Designing an antibody Fv against a Bradyrhizobium transporter

The target is a Bradyrhizobium protein annotated as a transporter, or possibly one domain of it.

Target sequence: MPDSVYKVIELVGTSSDSWEKAAANAVEQAAKSLRDLRVAEVIKLDMQLDENGKVEAYRAKLNVSFKFEGS

Starting Fv, numbered sequentially along each chain: VH: EVQLVQSGAEVKKPGASVKVSCKASGYTFTDHFMHWVRQAPGQGLEWIGYILPKVRLMTYARKFQGRVTMTADTSTSTVYMELSSLRSEDTAVYYCARFTDSRMGALFYWGQGTLVTVSS VL: DVQVTQSPSSLSASVGDRVTITCRSSQSINYSNGINYLSWYLHKPGKAPQLLIYEISKRASGVPDRFSGSGSGTDFTLTISSLQPEDFATYYCQQTQNFRLTFGQGTKVEIK

A model of the two together, with the target as the first chain:
Amino acid sequence: MPDSVYKVIELVGTSSDSWEKAAANAVEQAAKSLRDLRVAEVIKLDMQLDENGKVEAYRAKLNVSFKFEGS
Amino acid sequence: EVQLVQSGAEVKKPGASVKVSCKASGYTFTDHFMHWVRQAPGQGLEWIGYILPKVRLMTYARKFQGRVTMTADTSTSTVYMELSSLRSEDTAVYYCARFTDSRMGALFYWGQGTLVTVSS
Amino acid sequence: DVQVTQSPSSLSASVGDRVTITCRSSQSINYSNGINYLSWYLHKPGKAPQLLIYEISKRASGVPDRFSGSGSGTDFTLTISSLQPEDFATYYCQQTQNFRLTFGQGTKVEIK
């Protein structure tokens, strides 16, 4: 079996609803433009607040890996 | 109502692998992380990792990295946890569990547990 | 990773006693909205763990009010105001950071 190269990119997903949805949004968007998405991992969760201190968005920072093949 | 039903007890020899299933019902399966936790005899609770069934998003505790694989089958609403290269200290009850929502940050729903015994 | 340490490891008590268990987190984990996801669980042999307390001090649905949680920063406490026969169990605190969970080593509460 030949060895493989993987590329890892960082993405931040957001959602007004939850961190699960924020993470899912990021992976789903990456899958639209990247082939053979292999693994995604949550690196950090945080939140964006509005002027009143209420949660405006949940944010999930991910490492997303996919198999890198030459052209 | 949320239910998590796990596969039955397993007896394995050292060096083998085990695959425990967790069938979910009563909620939108793909929208929630599924966590796995174990307890060996005489030990405390130990977090193994999680998977988000909607996408290929999983995180494993450092101790289990390289030996654990989690997968999901959305057509059957089932999550699987596979542990390889089994040792006697992997003898434990294994639980699937999830948050009620991510803002709670705590495991409210639990499966009934699956005893995995590793012995010669 | 955050680490969580409980004390004591075990204790003996009688029905009606006030029981206090402490939990120490290696670092303070507060989100920007001020929430800390420190939780407490009860676990009996042969049963799944049961969530008692989440977000330091909120009781989970169905949990009696004799259970209370408190604390801030890195120091947290579970209190059982009047121990009942069904409360003899092992108790765990648990911290959450970026969906990674860390359990304390447990505190076994035994009948005296």

Every complex here is modeled, so both the contacts and the binding outcomes are predictions rather than measurements.

Round 1 makes heavy F33→N and light Y37→F in the starting design, which is the first reference. The phenylalanine rests on target E20 and the tyrosine on target W19. Predicted affinity is much lower, and both mutations are dropped. The variant has no reliable pose, so it is unclear whether losing the ring or the hydroxyl matters more.

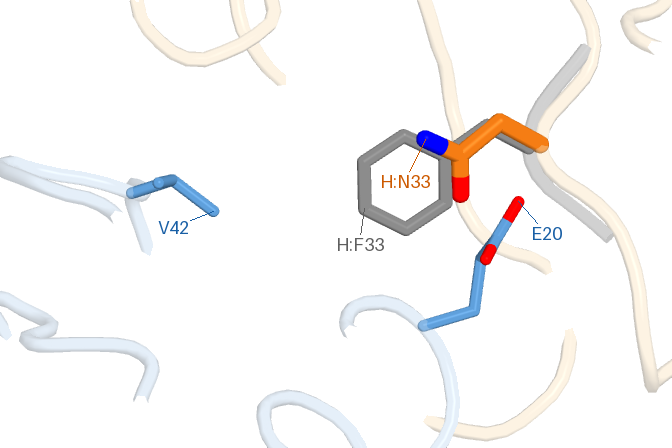
Heavy F33→N on the reference pose near target E20 and V42, with the old side chain gray, the new one orange and the target blue. Throughout, dashed lines are the polar contacts of just the one model drawn; the description keeps to bonds found in a majority of the models.

Round 2 tries heavy H32→F and R103→F. The histidine only grazes target E20, while the arginine lies against target Y58. Predicted affinity is about the same, and the reference stays. Heavy F32 still grazes E20, and heavy F103 finds no lasting partner. Heavy M104 picks up target S18 and Y58, heavy F33 gains a backbone hydrogen bond to target E20, and heavy M58 loses its bond to target A40. These gains and losses may cancel.

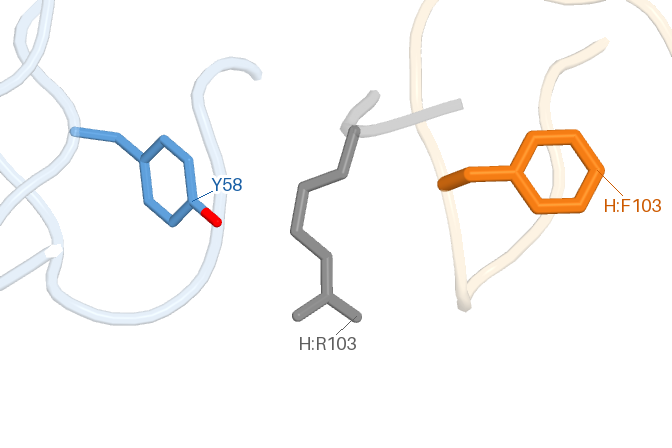
Heavy R103→F beside target Y58.

Round 3 combines heavy Y50→W with light S32→L and N33→L. The tyrosine brushes target V42, the serine hydrogen-bonds to the backbone of target M47, and the asparagine sits against that same residue. The result is lower predicted affinity, and nothing is kept. The larger side chains may crowd the site, but the complex is too uncertain to confirm it.

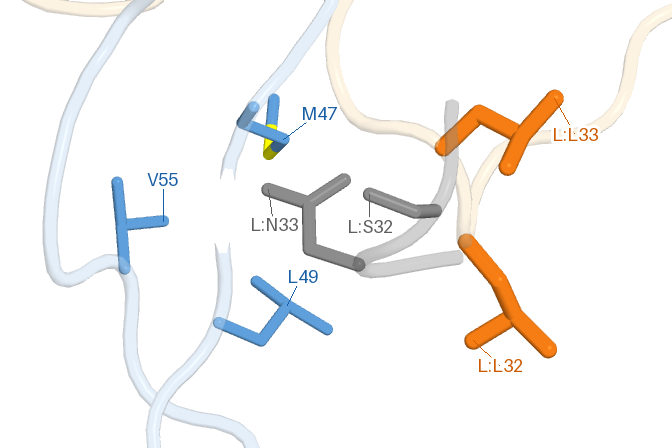
Light S32→L and N33→L on the reference pose, with target M47, L49 and V55.

Round 4 introduces heavy M58→I, light S32→P and light N98→A. All three original residues hydrogen-bond to the target backbone: the methionine through its own backbone at A40, the serine at M47, and the asparagine at I43 and L45, while also touching K44. Predicted affinity is far lower, so the reference stands. No dependable pose emerges to show which mutation, or combination, is responsible.

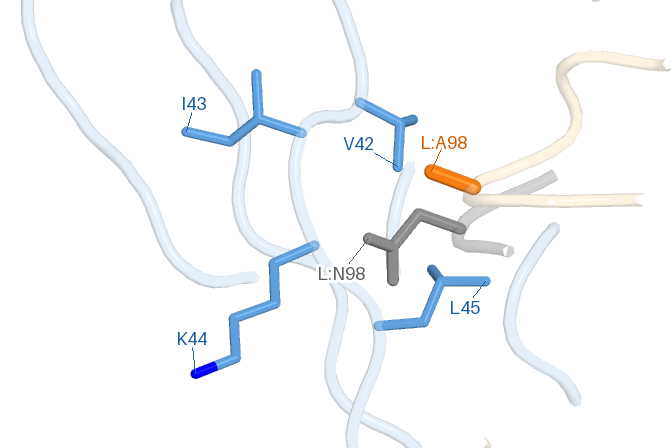
Light N98→A beside target V42, I43, K44 and L45.

Round 5 makes heavy L52→M, V55→M and S102→N. All face the target helix, where the leucine skims E20 and A24, the valine meets V27 and E28, and the serine hydrogen-bonds to E20. This variant has lower predicted affinity and is set aside. Its placement is unresolved, so a poor fit of longer side chains against the helix is only a guess.

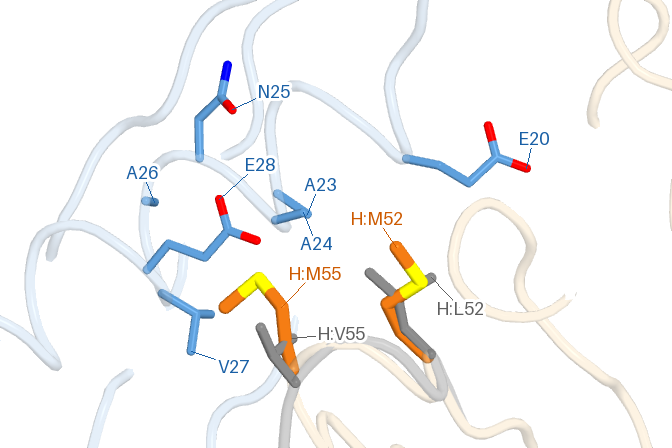
Heavy L52→M and V55→M on the reference pose, with target E20 and A23 through E28.

Round 6 tests heavy L57→N, heavy T59→V and light Y31→R. The leucine lies on target A40, V42 and L62, the threonine just reaches target E41 and V42, and the tyrosine covers target W19, L45 and M47. Predicted affinity comes out much lower, and the mutations are discarded. There is no trustworthy pose, but putting polar or charged groups on two hydrophobic patches is a plausible cause.

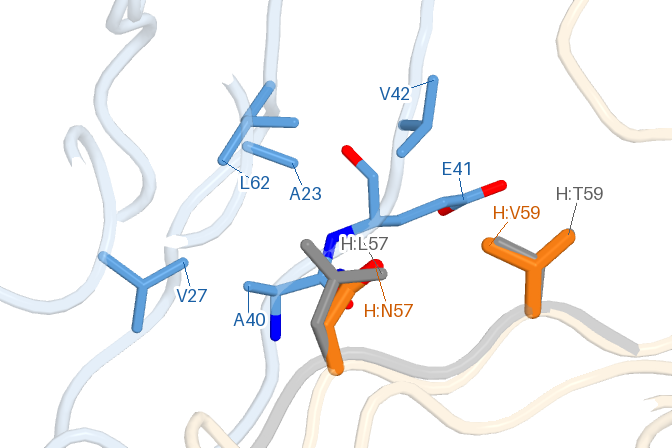
Heavy L57→N and T59→V on the reference pose, with target A23, V27, A40, E41, V42 and L62.

Round 7 brings in heavy G105→L, heavy A106→S and light N98→A. Neither heavy residue has a steady target contact, whereas the asparagine bonds to the backbone of target I43 and L45. Predicted affinity is higher, and this design becomes the reference. Heavy L105 now presses against target W19 and L45, light A98 settles on target V42 and I43, and heavy S106 stays unengaged. Nearby, heavy F33 gains a backbone hydrogen bond to target E20, while heavy M58 loses its bond to target A40. Covering hydrophobic surface that glycine cannot reach probably helps, although the leucine is not tested alone.

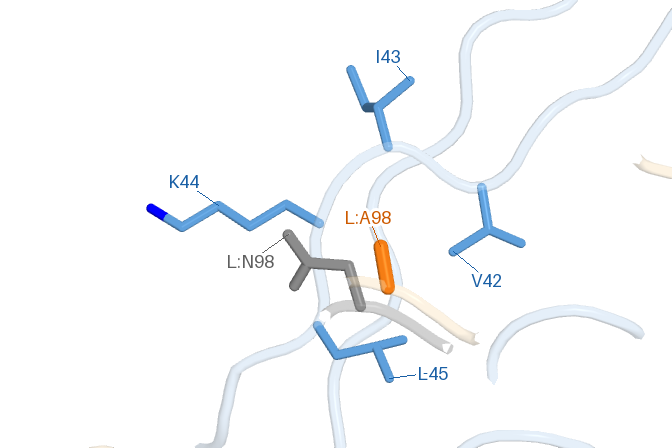
Light N98→A with target V42, I43, K44 and L45.

Round 8 makes heavy F33→W, heavy L52→I and light S32→I. The phenylalanine contacts target E20, the leucine now rests on target A24, and the serine only brushes target M47 and L49. Lower predicted affinity leaves the reference in place. Heavy W33 adds target A23 and a hydrogen bond to the E20 backbone, and light I32 reaches target W19, L45, D46 and M47. However, heavy I52 hardly meets A24, heavy L57 loses target E41 and V42, and light Y31 loses target W19. The added bulk may displace contacts worth more than those it creates.

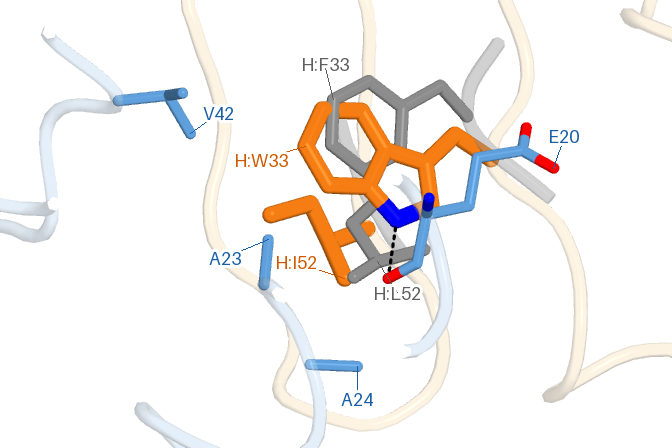
Heavy F33→W and L52→I with target E20, A23, A24 and V42.

Round 9 pairs heavy Y50→D with heavy R56→K. Both original residues make only glancing contact, the tyrosine with target V42 and the arginine with target L37, R38 and A40. Predicted affinity is far lower, and neither mutation is retained. The variant cannot be placed reliably, and such faint contacts do not explain so large a change.

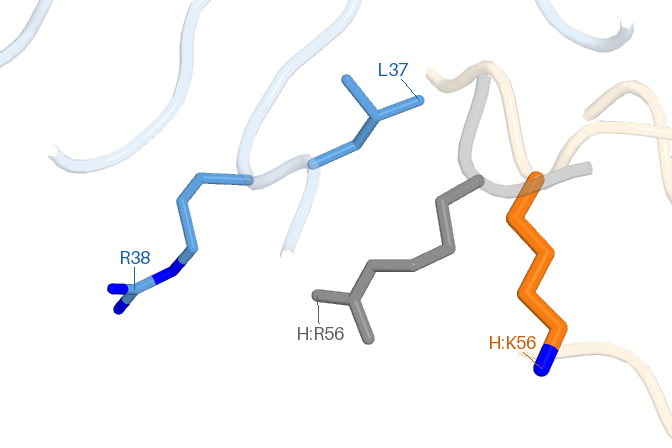
Heavy R56→K on the reference pose near target L37 and R38.

Round 10 tries light N33→D and F99→H. The asparagine touches target M47, and the phenylalanine sits among target W19, E20, V42 and L45. The pair gives much lower predicted affinity and is dropped. With no clear pose, one can only infer that a new charge, a more polar ring, or both suit this largely nonpolar surface poorly.

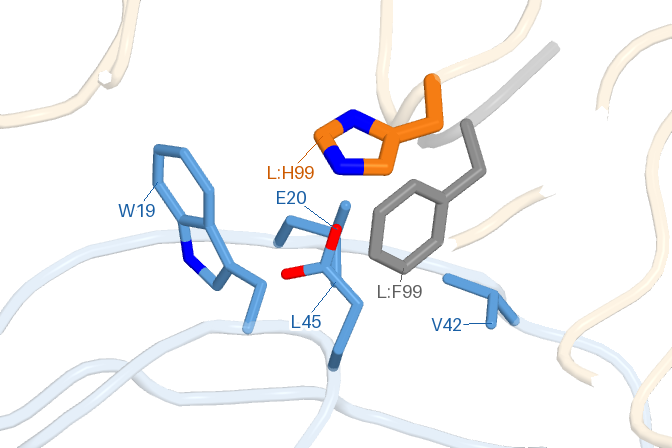
Light F99→H among target W19, E20, V42 and L45.

Round 11 introduces heavy R103→E and light Q97→E. The arginine leans on target Y58 and hydrogen-bonds to the backbone of target D17, while the glutamine has no persistent contact. Predicted affinity comes out higher, and both mutations enter the reference. Neither glutamate holds on to the target. Heavy M104 gains target W19, but heavy D101 comes close to the like charge of target E20, and contacts from heavy L57 to target E41 and light A98 to target I43 disappear. The heavy loop may settle better over W19, though the contacts do not clearly account for the gain.

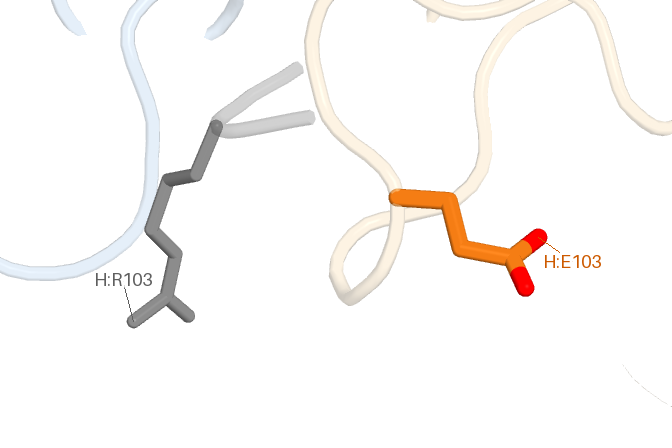
Heavy R103→E, with the old binder laid onto the new pose and no target residue near enough to draw.

Round 12 makes light N30→L, S32→P and I56→T. Only the serine has even marginal contact, with target M47 and L49. The variant has higher predicted affinity and takes over as the reference. Light P32 now sits against both residues, light N33 gains target V55, and light A98 regains target I43. Light L30 and T56 make no steady contact. Proline may add nonpolar surface and stiffen the loop, but the other mutations could contribute, and the same proline belongs to the unfavorable set in round 4.

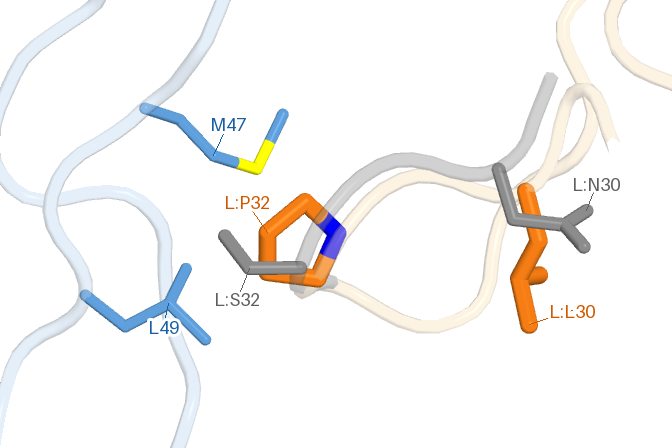
Light S32→P and N30→L with target M47 and L49.

Round 13 combines heavy K54→N, heavy L57→M and light F99→N. The lysine forms a salt bridge with target E28, the leucine covers target V27, A40 and V42, and the phenylalanine meets target W19, E20, V42 and L45. Predicted affinity is much lower, so the reference holds. No credible pose results. Losing the ring would fit round 10, but the missing charge or the methionine may also be costly.

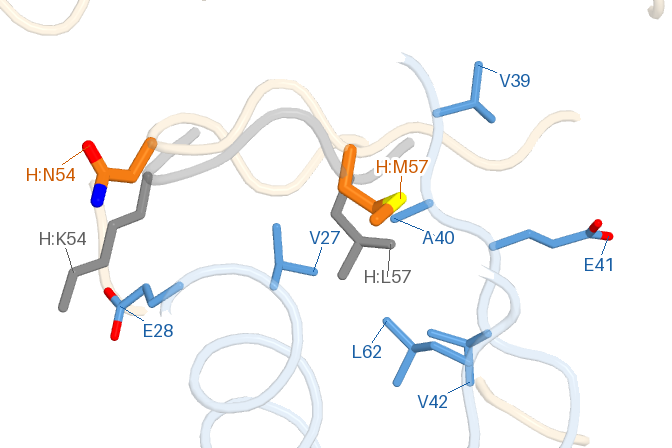
Heavy L57→M and K54→N on the reference pose, with target V27, E28, V39, A40, E41, V42 and L62.

Round 14 tests light Y31→V, Y37→R and R100→N. Both tyrosines touch target W19, the first also covers target L45 and M47, and the arginine pairs with target E41. Far lower predicted affinity rules the set out. The binding geometry is uncertain, but removing two aromatic contacts and a salt bridge together is a likely explanation.

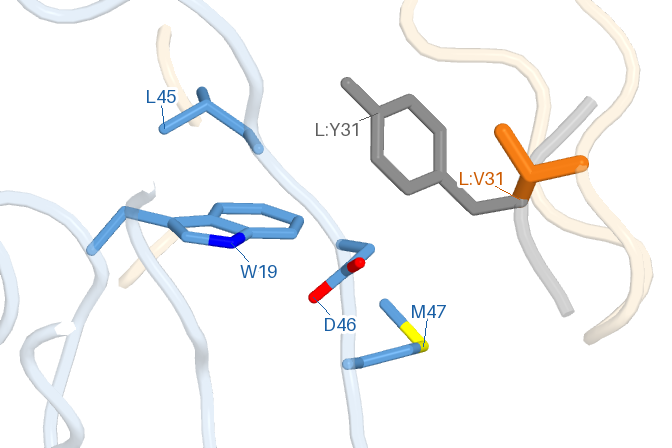
Light Y31→V on the reference pose, with target W19, L45, D46 and M47.

Round 15 makes heavy F33→P, heavy Y50→R and light Y37→F. Heavy F33 rests on target E20 and bonds to it through the backbone, heavy Y50 grazes target V42, and light Y37 meets target W19. Predicted affinity is much lower, and nothing carries forward. The variant has no settled pose. Proline lacks both the ring and a backbone NH, which may matter, but light Y37→F also appears in round 1 and remains a suspect.

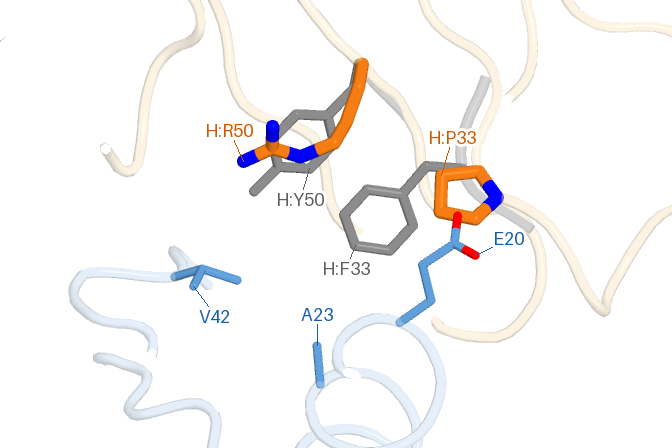
Heavy F33→P and Y50→R on the reference pose, with target E20, A23 and V42.

Round 16 tries heavy M58→I, E103→A and M104→P. Heavy M58 skims target A40, the glutamate has no stable partner, and heavy M104 spans target S18, W19 and Y58. Predicted affinity is essentially unchanged, and the reference is kept. Heavy I58 and A103 behave like their predecessors, heavy P104 retains only W19, and heavy L57 regains target L62. Contact with W19 may be the useful part of heavy position 104, and a negative charge at heavy 103 appears unnecessary.

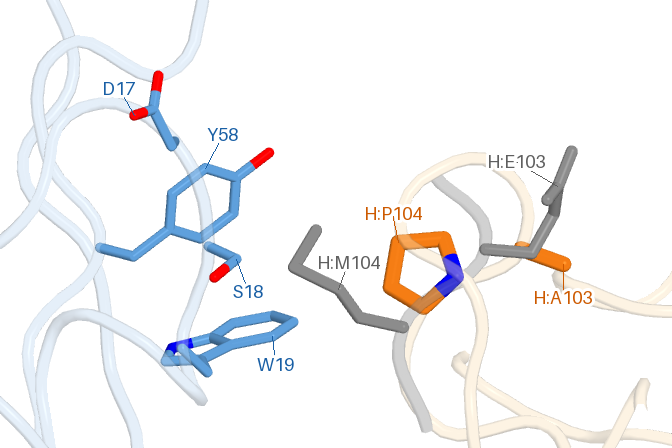
Heavy M104→P and E103→A with target D17, S18, W19 and Y58.

The best design is the reference from round 12, with a confidently modeled interface and much higher predicted affinity than the start. It carries heavy R103→E, G105→L and A106→S, and light N30→L, S32→P, I56→T, Q97→E and N98→A.

Final sequence: VH: EVQLVQSGAEVKKPGASVKVSCKASGYTFTDHFMHWVRQAPGQGLEWIGYILPKVRLMTYARKFQGRVTMTADTSTSTVYMELSSLRSEDTAVYYCARFTDSEMLSLFYWGQGTLVTVSS VL: DVQVTQSPSSLSASVGDRVTITCRSSQSILYPNGINYLSWYLHKPGKAPQLLIYETSKRASGVPDRFSGSGSGTDFTLTISSLQPEDFATYYCQQTEAFRLTFGQGTKVEIK

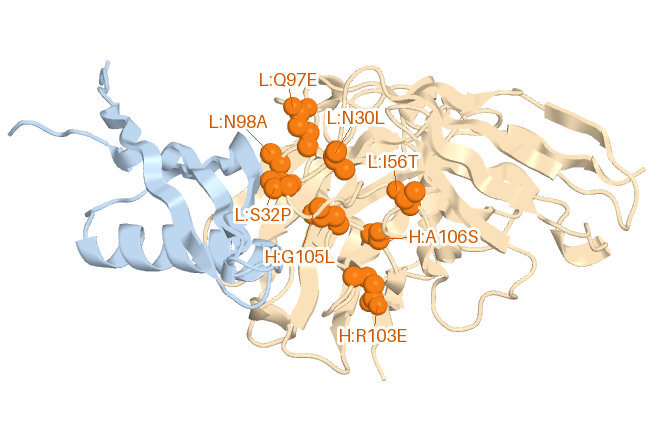
The final complex, with the target pale blue, the binder pale orange and side chains that differ from the start as orange spheres.

The predictions favor a binder that covers target W19, V42, L45 and M47 with nonpolar side chains. Aromatic rings at light 31, 37 and 99 gather around W19, joined by leucine at heavy 105 and methionine at heavy 104. Compact residues, proline at light 32 and alanine at light 98, fit along the target strands in the best design. Toward the helix, the models favor phenylalanine at heavy 33 against target E20, and aliphatic residues at heavy 52, 55 and 57 over target A24, V27, A40 and V42. Positive charges at heavy 54 and light 100 pair with target E28 and E41, whereas heavy 103 needs no direct contact.

The predictions argue against polar or charged replacements on the hydrophobic patches, a charge at heavy 50, loss of the salt bridges, and extra bulk against the helix. Because mutations always come in groups, these preferences are inferred from combinations, and a mutation's value can depend on what accompanies it.